Side-chain replacements in a nanobody modelled against a tail completion protein

The target was a tail completion protein, possibly a single domain of it, with the sequence: MSDPTPIYSIRTITEQSLLAWFTTNAEWLPGVAIHAGQTDETRTVPMIILHAESARAARDLGAKPLGNFELTVKIYIYSSADDSTLEEHRQRVEVVQAIMEDDAGVKAAWTEGELYSIWIESDDEGVADRRYGNVLSYTLVAVYPPA

The starting binder was a nanobody (VHH) of 126 residues: QVQLQESGGGLVMTGGSLRLSCAVSGRTRSVYVVAWFRQAPGKEREFVSGMRLVVDTTYSADSVKDRFTISRDKTKNTVYLQMNSLKPEDTAVYYCAASTKLRTIKQMLETSGYYWGQGTQVTVSS

The two are predicted to dock like this:
Amino acid sequence: MSDPTPIYSIRTITEQSLLAWFTTNAEWLPGVAIHAGQTDETRTVPMIILHAESARAARDLGAKPLGNFELTVKIYIYSSADDSTLEEHRQRVEVVQAIMEDDAGVKAAWTEGELYSIWIESDDEGVADRRYGNVLSYTLVAVYPPA
Amino acid sequence: QVQLQESGGGLVMTGGSLRLSCAVSGRTRSVYVVAWFRQAPGKEREFVSGMRLVVDTTYSADSVKDRFTISRDKTKNTVYLQMNSLKPEDTAVYYCAASTKLRTIKQMLETSGYYWGQGTQVTVSS
């Protein structure tokens, strides 16, 4: 690594690329705070947290640039049960899925490296402490250029 | 799967009004955009007016924005186009279009990727 700038982790780059993509779609999520990475500072609901939970080198995939990394991305979506019905919260979750499912748009938001594929693994819903919450789990396959 | 059925077309005199209806059925919960397009003989299909349902924002082409109003009735899964002060140049087949993808205002104007109805004829005579 000869670049003197801080080396963003592959997970940080992924989170920032997704944050940029969600920001271009913010009109579909009025009043929703959107955060990159897990933090205690995310207390105001409704909110979305974009968290690249893990990254695994994909070199065993024939050593080709078929994506250097496989990432698990968790998208946390929280709403106050005081200010939202369950159906309103679920509409918000569906909008998040629609944002992620715009394959051409999400790929174009990658300014460092290249996103090759993205698919949903699960959608898990919970209710606690006067909040509705969903966790969407995605698998991303991406290549990042050498520094 | 999404199905669309237009109604309300017909013959009307210059200066008159019509209200077009677009009944949306099937997987209506997944519909994020409904738009009206029109196609005159020998011309390409052009955008008239559209609505982003989740956020209830509307957009209309400049040529009609002072005369046409798009609206919806959530209880009937129906979108309307109120057309006032009609002119002969408004004569066309009017199509309802629905998208299961999010669209920006600019993307709303693009014809690709929509589900389409059969169309309803509007004829404005002098």
């Amino acid at each position: 690594m000869s670049d003197p700038t801080p080396i963003y982790s592959i997970r940080t780059i992924t989170e920032q690329s997704l944050l940029a993509w969600f920001t271009t779609n913010a009109e579909w999520l009025p009043g929703v705070a959107i955060h990159a990475g897990q933090t205690d500072e995310t207390r105001t609901v409704p909110m979305i947290i974009l968290h690249a939970e893990s990254a695994r080198a994909a070199r065993d995939l024939g050593a080709k640039p078929l994506g250097n990394f496989e990432l698990t991305v968790k998208i946390y979506i929280y709403s106050s049960a005081d200010d939202s019905t369950l159906e309103e919260h679920r509409q918000r979750v569906e909008v998040v899925q629609a944002i992620m499912e715009d394959d051409a748009g999400v790929k174009a938001a990658w300014t460092e490296g290249e996103l090759y594929s993205i698919w949903i693994e699960s959608d898990d819903e919970g209710v606690a402490d006067r909040r509705y919450g969903n966790v969407l789990s995605y698998t991303l396959v991406a290549v990042y250029p050498p520094a | 799967q999404v199905q669309l059925q237009e109604s309300g077309g017909g013959l009307v005199m210059t200066g008159g009004s019509l209200r077009l209806s677009c009944a949306v059925s099937g997987r209506t919960r997944s519909v994020y955009v409904v738009a009206w397009f029109r196609q005159a003989p020998g011309k390409e299909r052009e955008f008239v007016s559209g609505m982003r349902l989740v956020v209830d924002t509307t957009y209309s082409a400049d040529s009609v924005k002072d005369r046409f109003t798009i609206s919806r009735d959530k209880t009937k899964n129906t979108v309307y186009l109120q057309m006032n002060s009609l002119k002969p140049e408004d004569t066309a087949v009017y199509y309802c279009a629905a998208s299961t993808k999010l669209r920006t205002i600019k993307q709303m104007l693009e014809t690709s990727g929509y589900y389409w109805g059969q169309g309803t004829q509007v004829t404005v005579s002098s």

The site was largely helical and centred on target W28, against which binder Y32 and V33 (CDR1), R52, V54 and V55 (CDR2) and L102 (CDR3) all rested. These side chains also covered target P30, Q91, V95, A98 and I99. Around this mostly nonpolar patch, binder R52 formed a salt bridge with target E27, and binder R29 paired with target E87 and E94. Residues are numbered sequentially along each chain, not by an antibody scheme.

All structures and effects described here were computed, and none was confirmed by experiment. Each trial was made on, and compared with, the best design up to that point, termed the reference. Replacements always refer to the binder.

Trial 1 introduced R52M/K101R, and the variant was predicted to bind more tightly than the starting design. In CDR2, methionine gave up the salt bridge with target E27 and instead lay against both E27 and W28, a role suited to its flexible nonpolar chain. In CDR3, K101 had only grazed target E101, whereas arginine formed a salt bridge with target D102. New backbone hydrogen bonds also appeared, from binder R103 to target W28 and from binder I105 to target E27, with I105 packing there as well. Closer seating of CDR3 may explain the gain, although neither replacement could be credited separately. Both were carried forward.

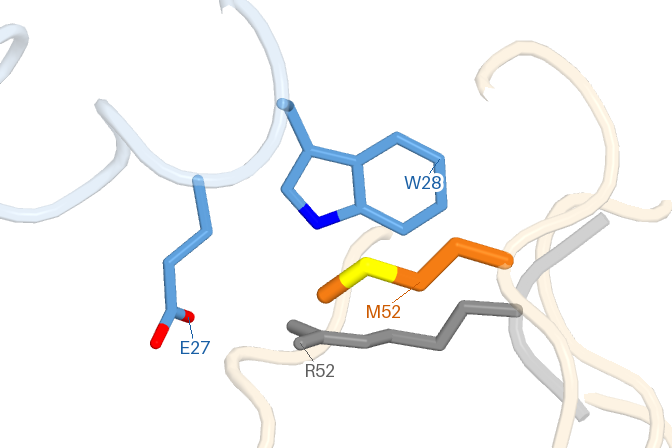
R52M beside target E27 and W28, with the old side chain in gray, the new one in orange and target residues in blue. Dashes in these pictures mark polar contacts in a single prediction; only those that persist from model to model count as bonds in the text.

In trial 2, I105T was predicted to be beneficial. Threonine preserved the backbone hydrogen bond and the packing that isoleucine had made with target E27, and added a further hydrogen bond to the same residue. Both side chains branch at the beta carbon, but only threonine offers a hydroxyl, which probably made it the better neighbour for a carboxylate. This variant became the reference.

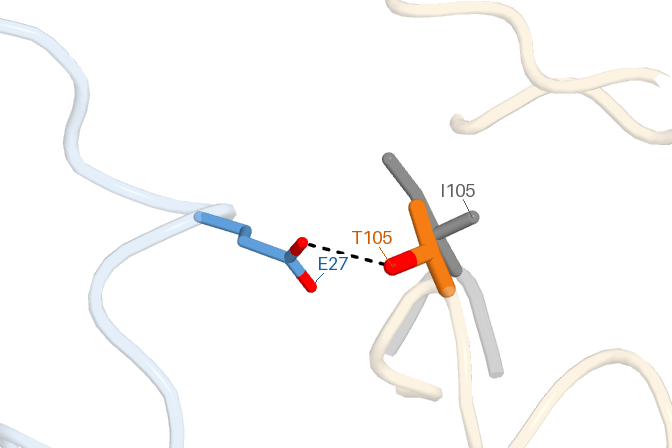
I105T and target E27.

T104N, tested in trial 3, was predicted to be neutral. Threonine at this CDR3 position had only brushed target T24, E27 and W28, and asparagine did the same. Exchanging one small polar side chain for another thus left the contacts as they were, and the reference was unchanged.

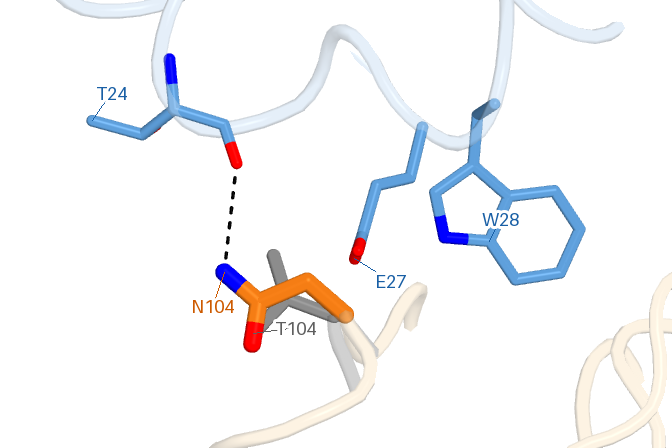
T104N with target T24, E27 and W28.

Trial 4 combined V54L/L102Y and was predicted to bind much more weakly. In the reference, binder V54 lightly touched target Q91 and V95, while binder L102 sat against target W28, A98 and I99. The variant could not be placed reliably on the target, so its own contacts were unknown. Both replacements added bulk, and tyrosine in particular may have been too large and rigid for the space leucine filled. Neither was kept.

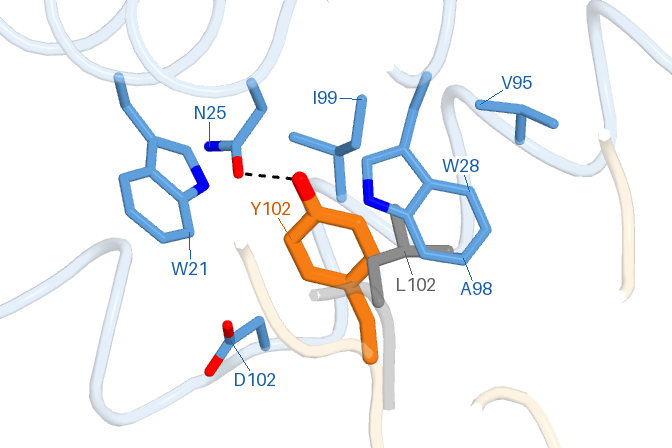
L102Y among target W21, N25, W28, V95, A98, I99 and D102.

In trial 5, R103I was expected to hurt binding. The hydrogen bond from this CDR3 position to target W28 used the backbone and survived the replacement, so the contacts did not explain the loss. Arginine may have contributed a favorable charge near an acidic surface, or suited the loop conformation better. R103 was retained.

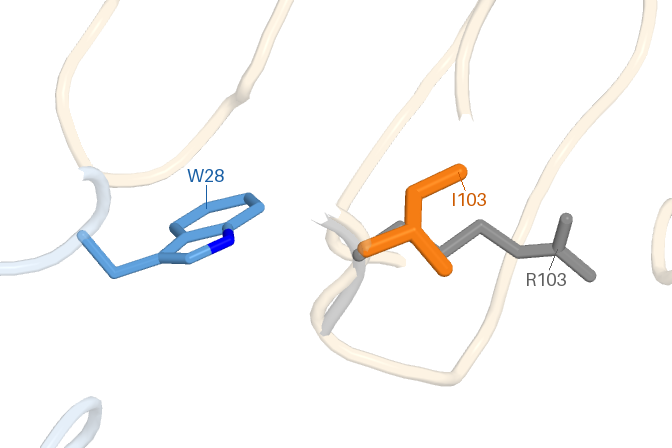
R103I next to target W28.

The L53I/L102M variant of trial 6 was predicted to bind more weakly. Position 53 in CDR2 made only marginal contact with target W28 as either leucine or isoleucine. Methionine at binder position 102 kept the contacts with target W28, A98 and I99 and also reached V95, so touching more of the target did not ensure a better outcome. The compact, branched leucine may have fitted more snugly, although an effect of L53I on CDR2 could not be excluded. The reference stood.

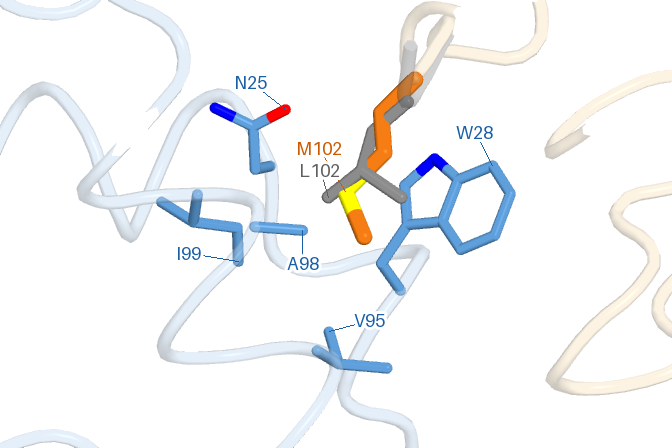
L102M with target N25, W28, V95, A98 and I99.

For Y32V/M52V, in trial 7, much weaker binding was predicted. Binder Y32 had lain against target W28 and A98, and binder M52 against target E27 and W28. No dependable model of the variant complex emerged. Valine is nonpolar but much shorter than either residue, so the pair plausibly withdrew packing from W28 in CDR1 and CDR2 at once. Both replacements were discarded.

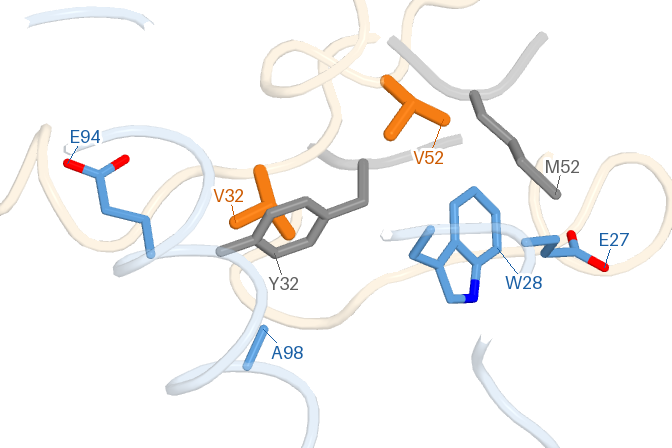
M52V and Y32V with target E27, W28, E94 and A98.

Trial 8 placed V31P/Y32F in CDR1, a change predicted to be beneficial. Neither valine nor proline at position 31 made lasting contact with the target, and phenylalanine covered target W28 and A98 just as tyrosine had. The contacts therefore offered no explanation, though they suggested that the tyrosine hydroxyl was dispensable. Proline may have stiffened the loop, or the less polar ring may have suited the patch better. The pair entered the reference together.

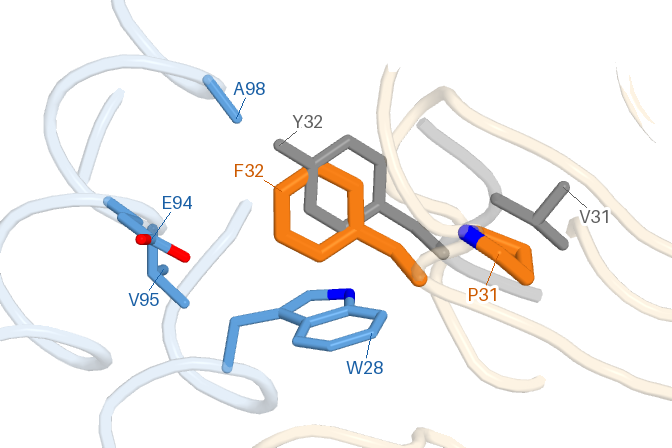
Y32F and V31P with target W28, E94, V95 and A98.

In trial 9, R29Q/V33Y was predicted to be strongly deleterious. Binder R29 by then formed its salt bridge with target E101, and binder V33 still rested on target W28. The variant's position on the target was too uncertain to interpret. Glutamine could not supply the positive charge, and tyrosine may have crowded W28 where a small side chain had sufficed; either could have caused the loss. Neither was adopted.

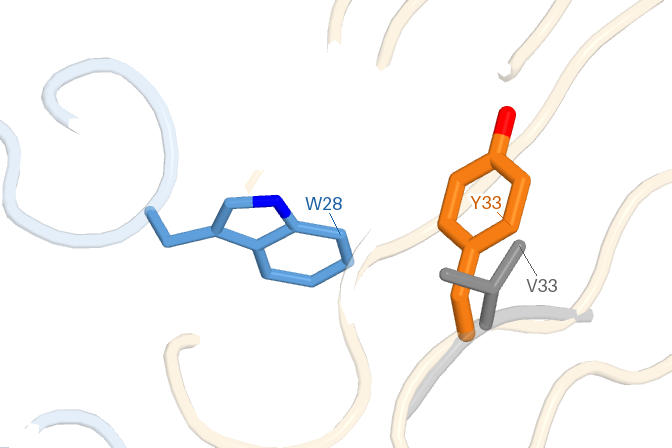
V33Y beside target W28.

Trial 10 tested M52Q/T105I, which was expected to hurt. Glutamine stayed against target W28 and traded the methionine's packing on target E27 for a hydrogen bond. Isoleucine, however, lost the hydrogen bonds that T105 had made to E27 and no longer held any steady contact. The salt bridge from binder R101 to target D102 and the backbone bond from binder R103 to target W28 also disappeared, suggesting that CDR3 had loosened as a whole. The direction agreed with trial 2, but isoleucine had been compatible with those contacts in trial 1, so the reversion alone might not account for their loss. M52 and T105 were kept.

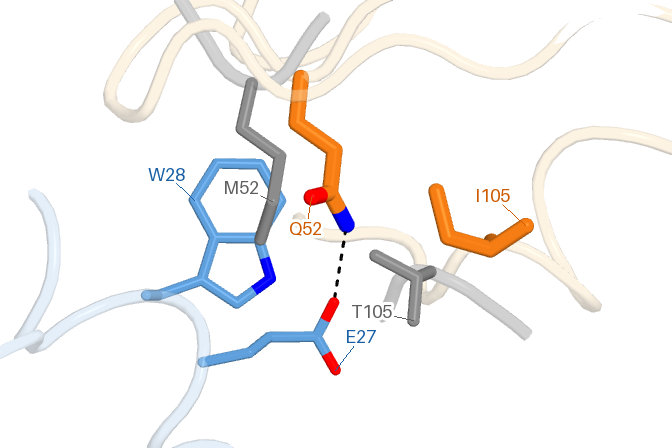
M52Q and T105I with target E27 and W28.

With R103I/T104N, trial 11 gave a variant predicted to bind more weakly. I103 again maintained the backbone bond to target W28, while N104 skimmed only target E27, where threonine had also brushed T24 and W28. Since R103I alone had been deleterious and T104N alone neutral on an earlier reference, removal of the arginine was the likelier cause. The reference did not change.

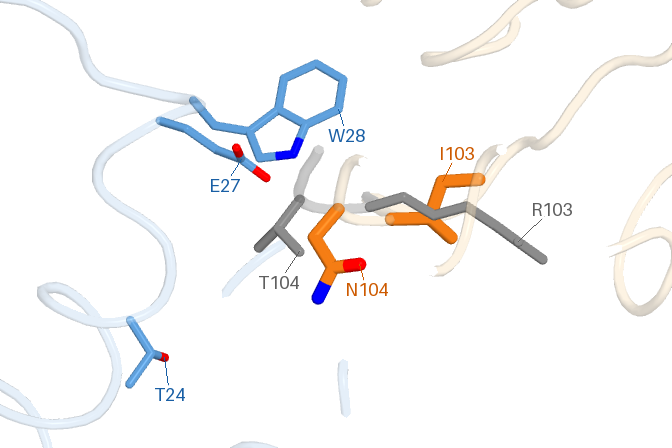
R103I and T104N with target T24, E27 and W28.

Trial 12 brought together L53S/V54A/R103I and was predicted to bind far more weakly. Serine lost the slight contact of binder L53 with target W28. Binder V54 packed against target Q91 and V95 in this reference, but alanine only grazed these residues and W28. The backbone bond at position 103 persisted, whereas the salt bridge from binder R101 to target D102 was lost. The drop exceeded that seen with R103I alone, suggesting an added cost from shrinking the nonpolar side chains of CDR2. The variant was set aside.

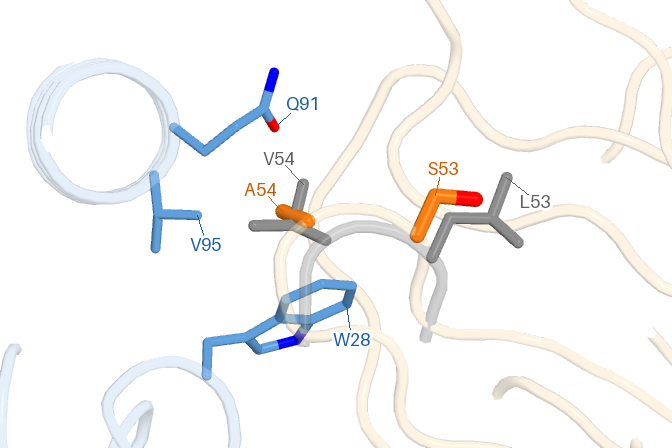
V54A and L53S with target W28, Q91 and V95.

In trial 13, L102T/R103G/T105S was expected to hurt considerably. These CDR3 positions had supplied packing on target W28, A98 and I99, the backbone bond to W28, and hydrogen bonds to target E27, respectively. The variant yielded no trustworthy bound arrangement. Threonine offered less nonpolar surface than leucine, glycine probably made the loop more flexible, and serine kept the hydroxyl of T105 without its methyl group. Their shares of the loss could not be separated, and none was carried forward.

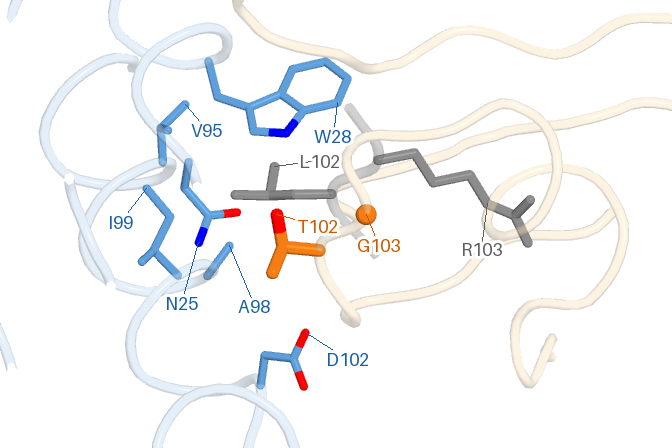
L102T and R103G with target N25, W28, V95, A98, I99 and D102.

F32V/V55N/L102D, in trial 14, was predicted to be highly deleterious. All three original side chains had bordered target W28, with F32 also covering target A98, V55 target P30, and L102 target A98 and I99. How the variant would sit could not be established. It shortened one nonpolar side chain and made the others polar, and the aspartate would probably have been costly to bury on a hydrophobic patch flanked by acidic residues. The reference was retained.

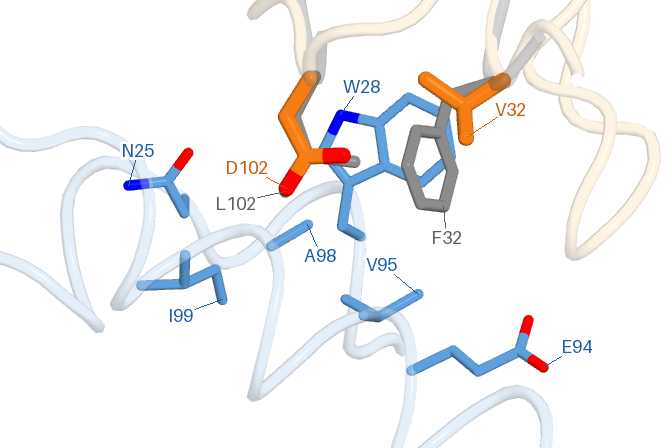
L102D and F32V, with the variant overlaid on the earlier design's pose, near target N25, W28, E94, V95, A98 and I99.

The F32L/V55W/R101K variant in trial 15 was predicted to bind much more weakly. It removed the aromatic ring lying on target W28 and A98, put a bulky indole where valine had met target W28 and P30, and shortened the side chain paired with target D102. No reliable complex was obtained. Because hydrophobic character and charge were broadly conserved, size and shape were probably what mattered, although no single replacement could be blamed. All three were dropped.

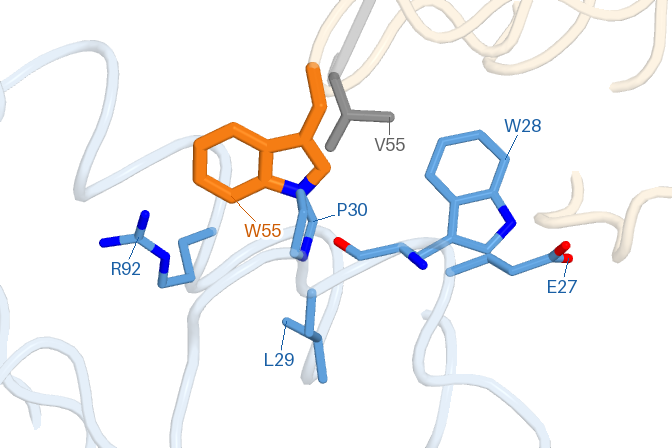
V55W, with the variant overlaid on the earlier design's pose, near target E27, W28, L29, P30 and R92.

Trial 16 introduced T104N/K106D/L109G in CDR3, and tighter binding was predicted. Where T104 had only brushed target T24, E27 and W28, asparagine now formed a hydrogen bond to the backbone of T24 and packed against E27. Positions 106 and 109 made no sustained target contact before or after. T104N had not formed this bond in trials 3 or 11, so the accompanying replacements may have reshaped the loop and brought the amide within reach. The three were carried forward as a set.

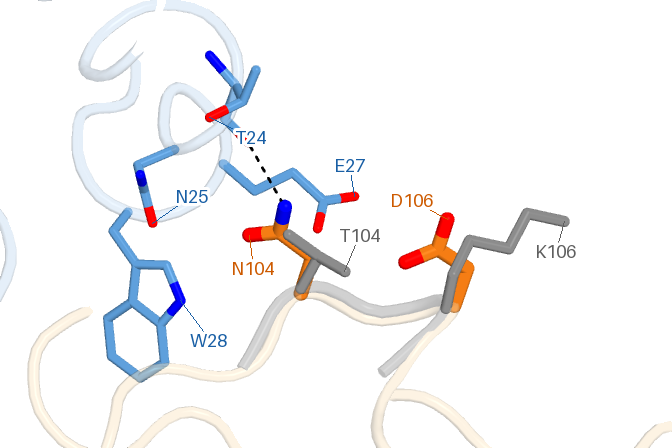
T104N and K106D with target T24, N25, E27 and W28.

In trial 17, R103F was predicted to be deleterious. As with isoleucine, the backbone hydrogen bond to target W28 remained, and the ring gained no packing, leaving the loss unexplained by contacts. That both an aliphatic and an aromatic residue fell short suggested a role for the charge or polarity of arginine, which stayed in the reference.

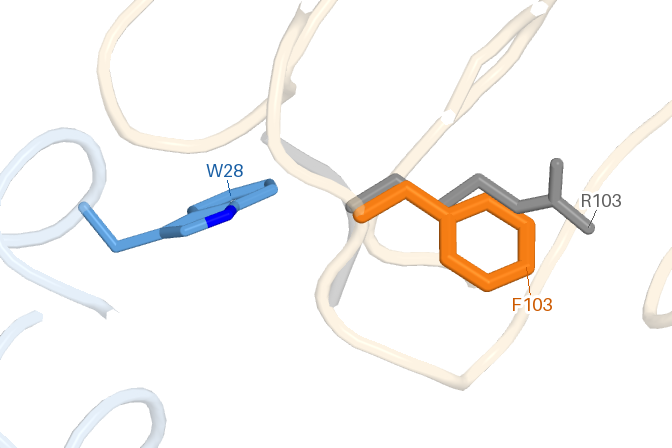
R103F next to target W28.

Trial 18 paired V55D/R103Y and was expected to hurt binding severely. Binder V55 had rested on target W28 and P30, and binder R103 had made the backbone bond to W28; the variant had no well-defined placement. Aspartate would have put a negative charge on a nonpolar surface near target E27, while tyrosine removed a positive charge, and both may have contributed. Neither was kept.

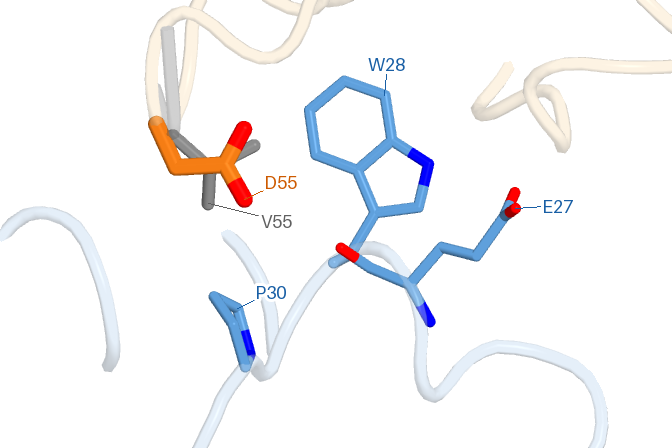
V55D, with the variant overlaid on the earlier design's pose, near target E27, W28 and P30.

The best design overall was that of trial 16, carrying V31P/Y32F/R52M/K101R/T104N/I105T/K106D/L109G. It was predicted to bind much more tightly than the starting nanobody, and its interface was modelled with confidence. Its sequence was: QVQLQESGGGLVMTGGSLRLSCAVSGRTRSPFVVAWFRQAPGKEREFVSGMMLVVDTTYSADSVKDRFTISRDKTKNTVYLQMNSLKPEDTAVYYCAASTRLRNTDQMGETSGYYWGQGTQVTVSS

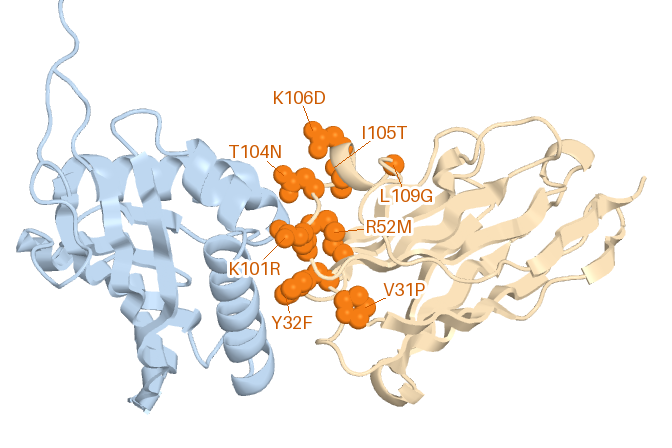
The whole final complex, with the target in pale blue, the binder in pale orange and side chains that differ from the start as orange spheres.

Taken together, the predictions favored a closely fitted nonpolar surface around target W28 and the neighbouring P30, V95, A98 and I99. On the binder, this meant an aromatic ring at position 32, methionine at 52, valines at 33, 54 and 55, and leucine at 102. At the rim, they favored arginines at binder positions 29 and 101, facing target E101 and D102, and at 103, where the visible bond came from the backbone. Threonine at 105 suited target E27, while asparagine at 104 reached the backbone of target T24 only in company with K106D/L109G. The predictions disfavored hydrophobic residues in place of R103 or T105, as well as variants that shrank, enlarged or added negative charge to the side chains around W28, although the evidence on those side chains came from combined replacements.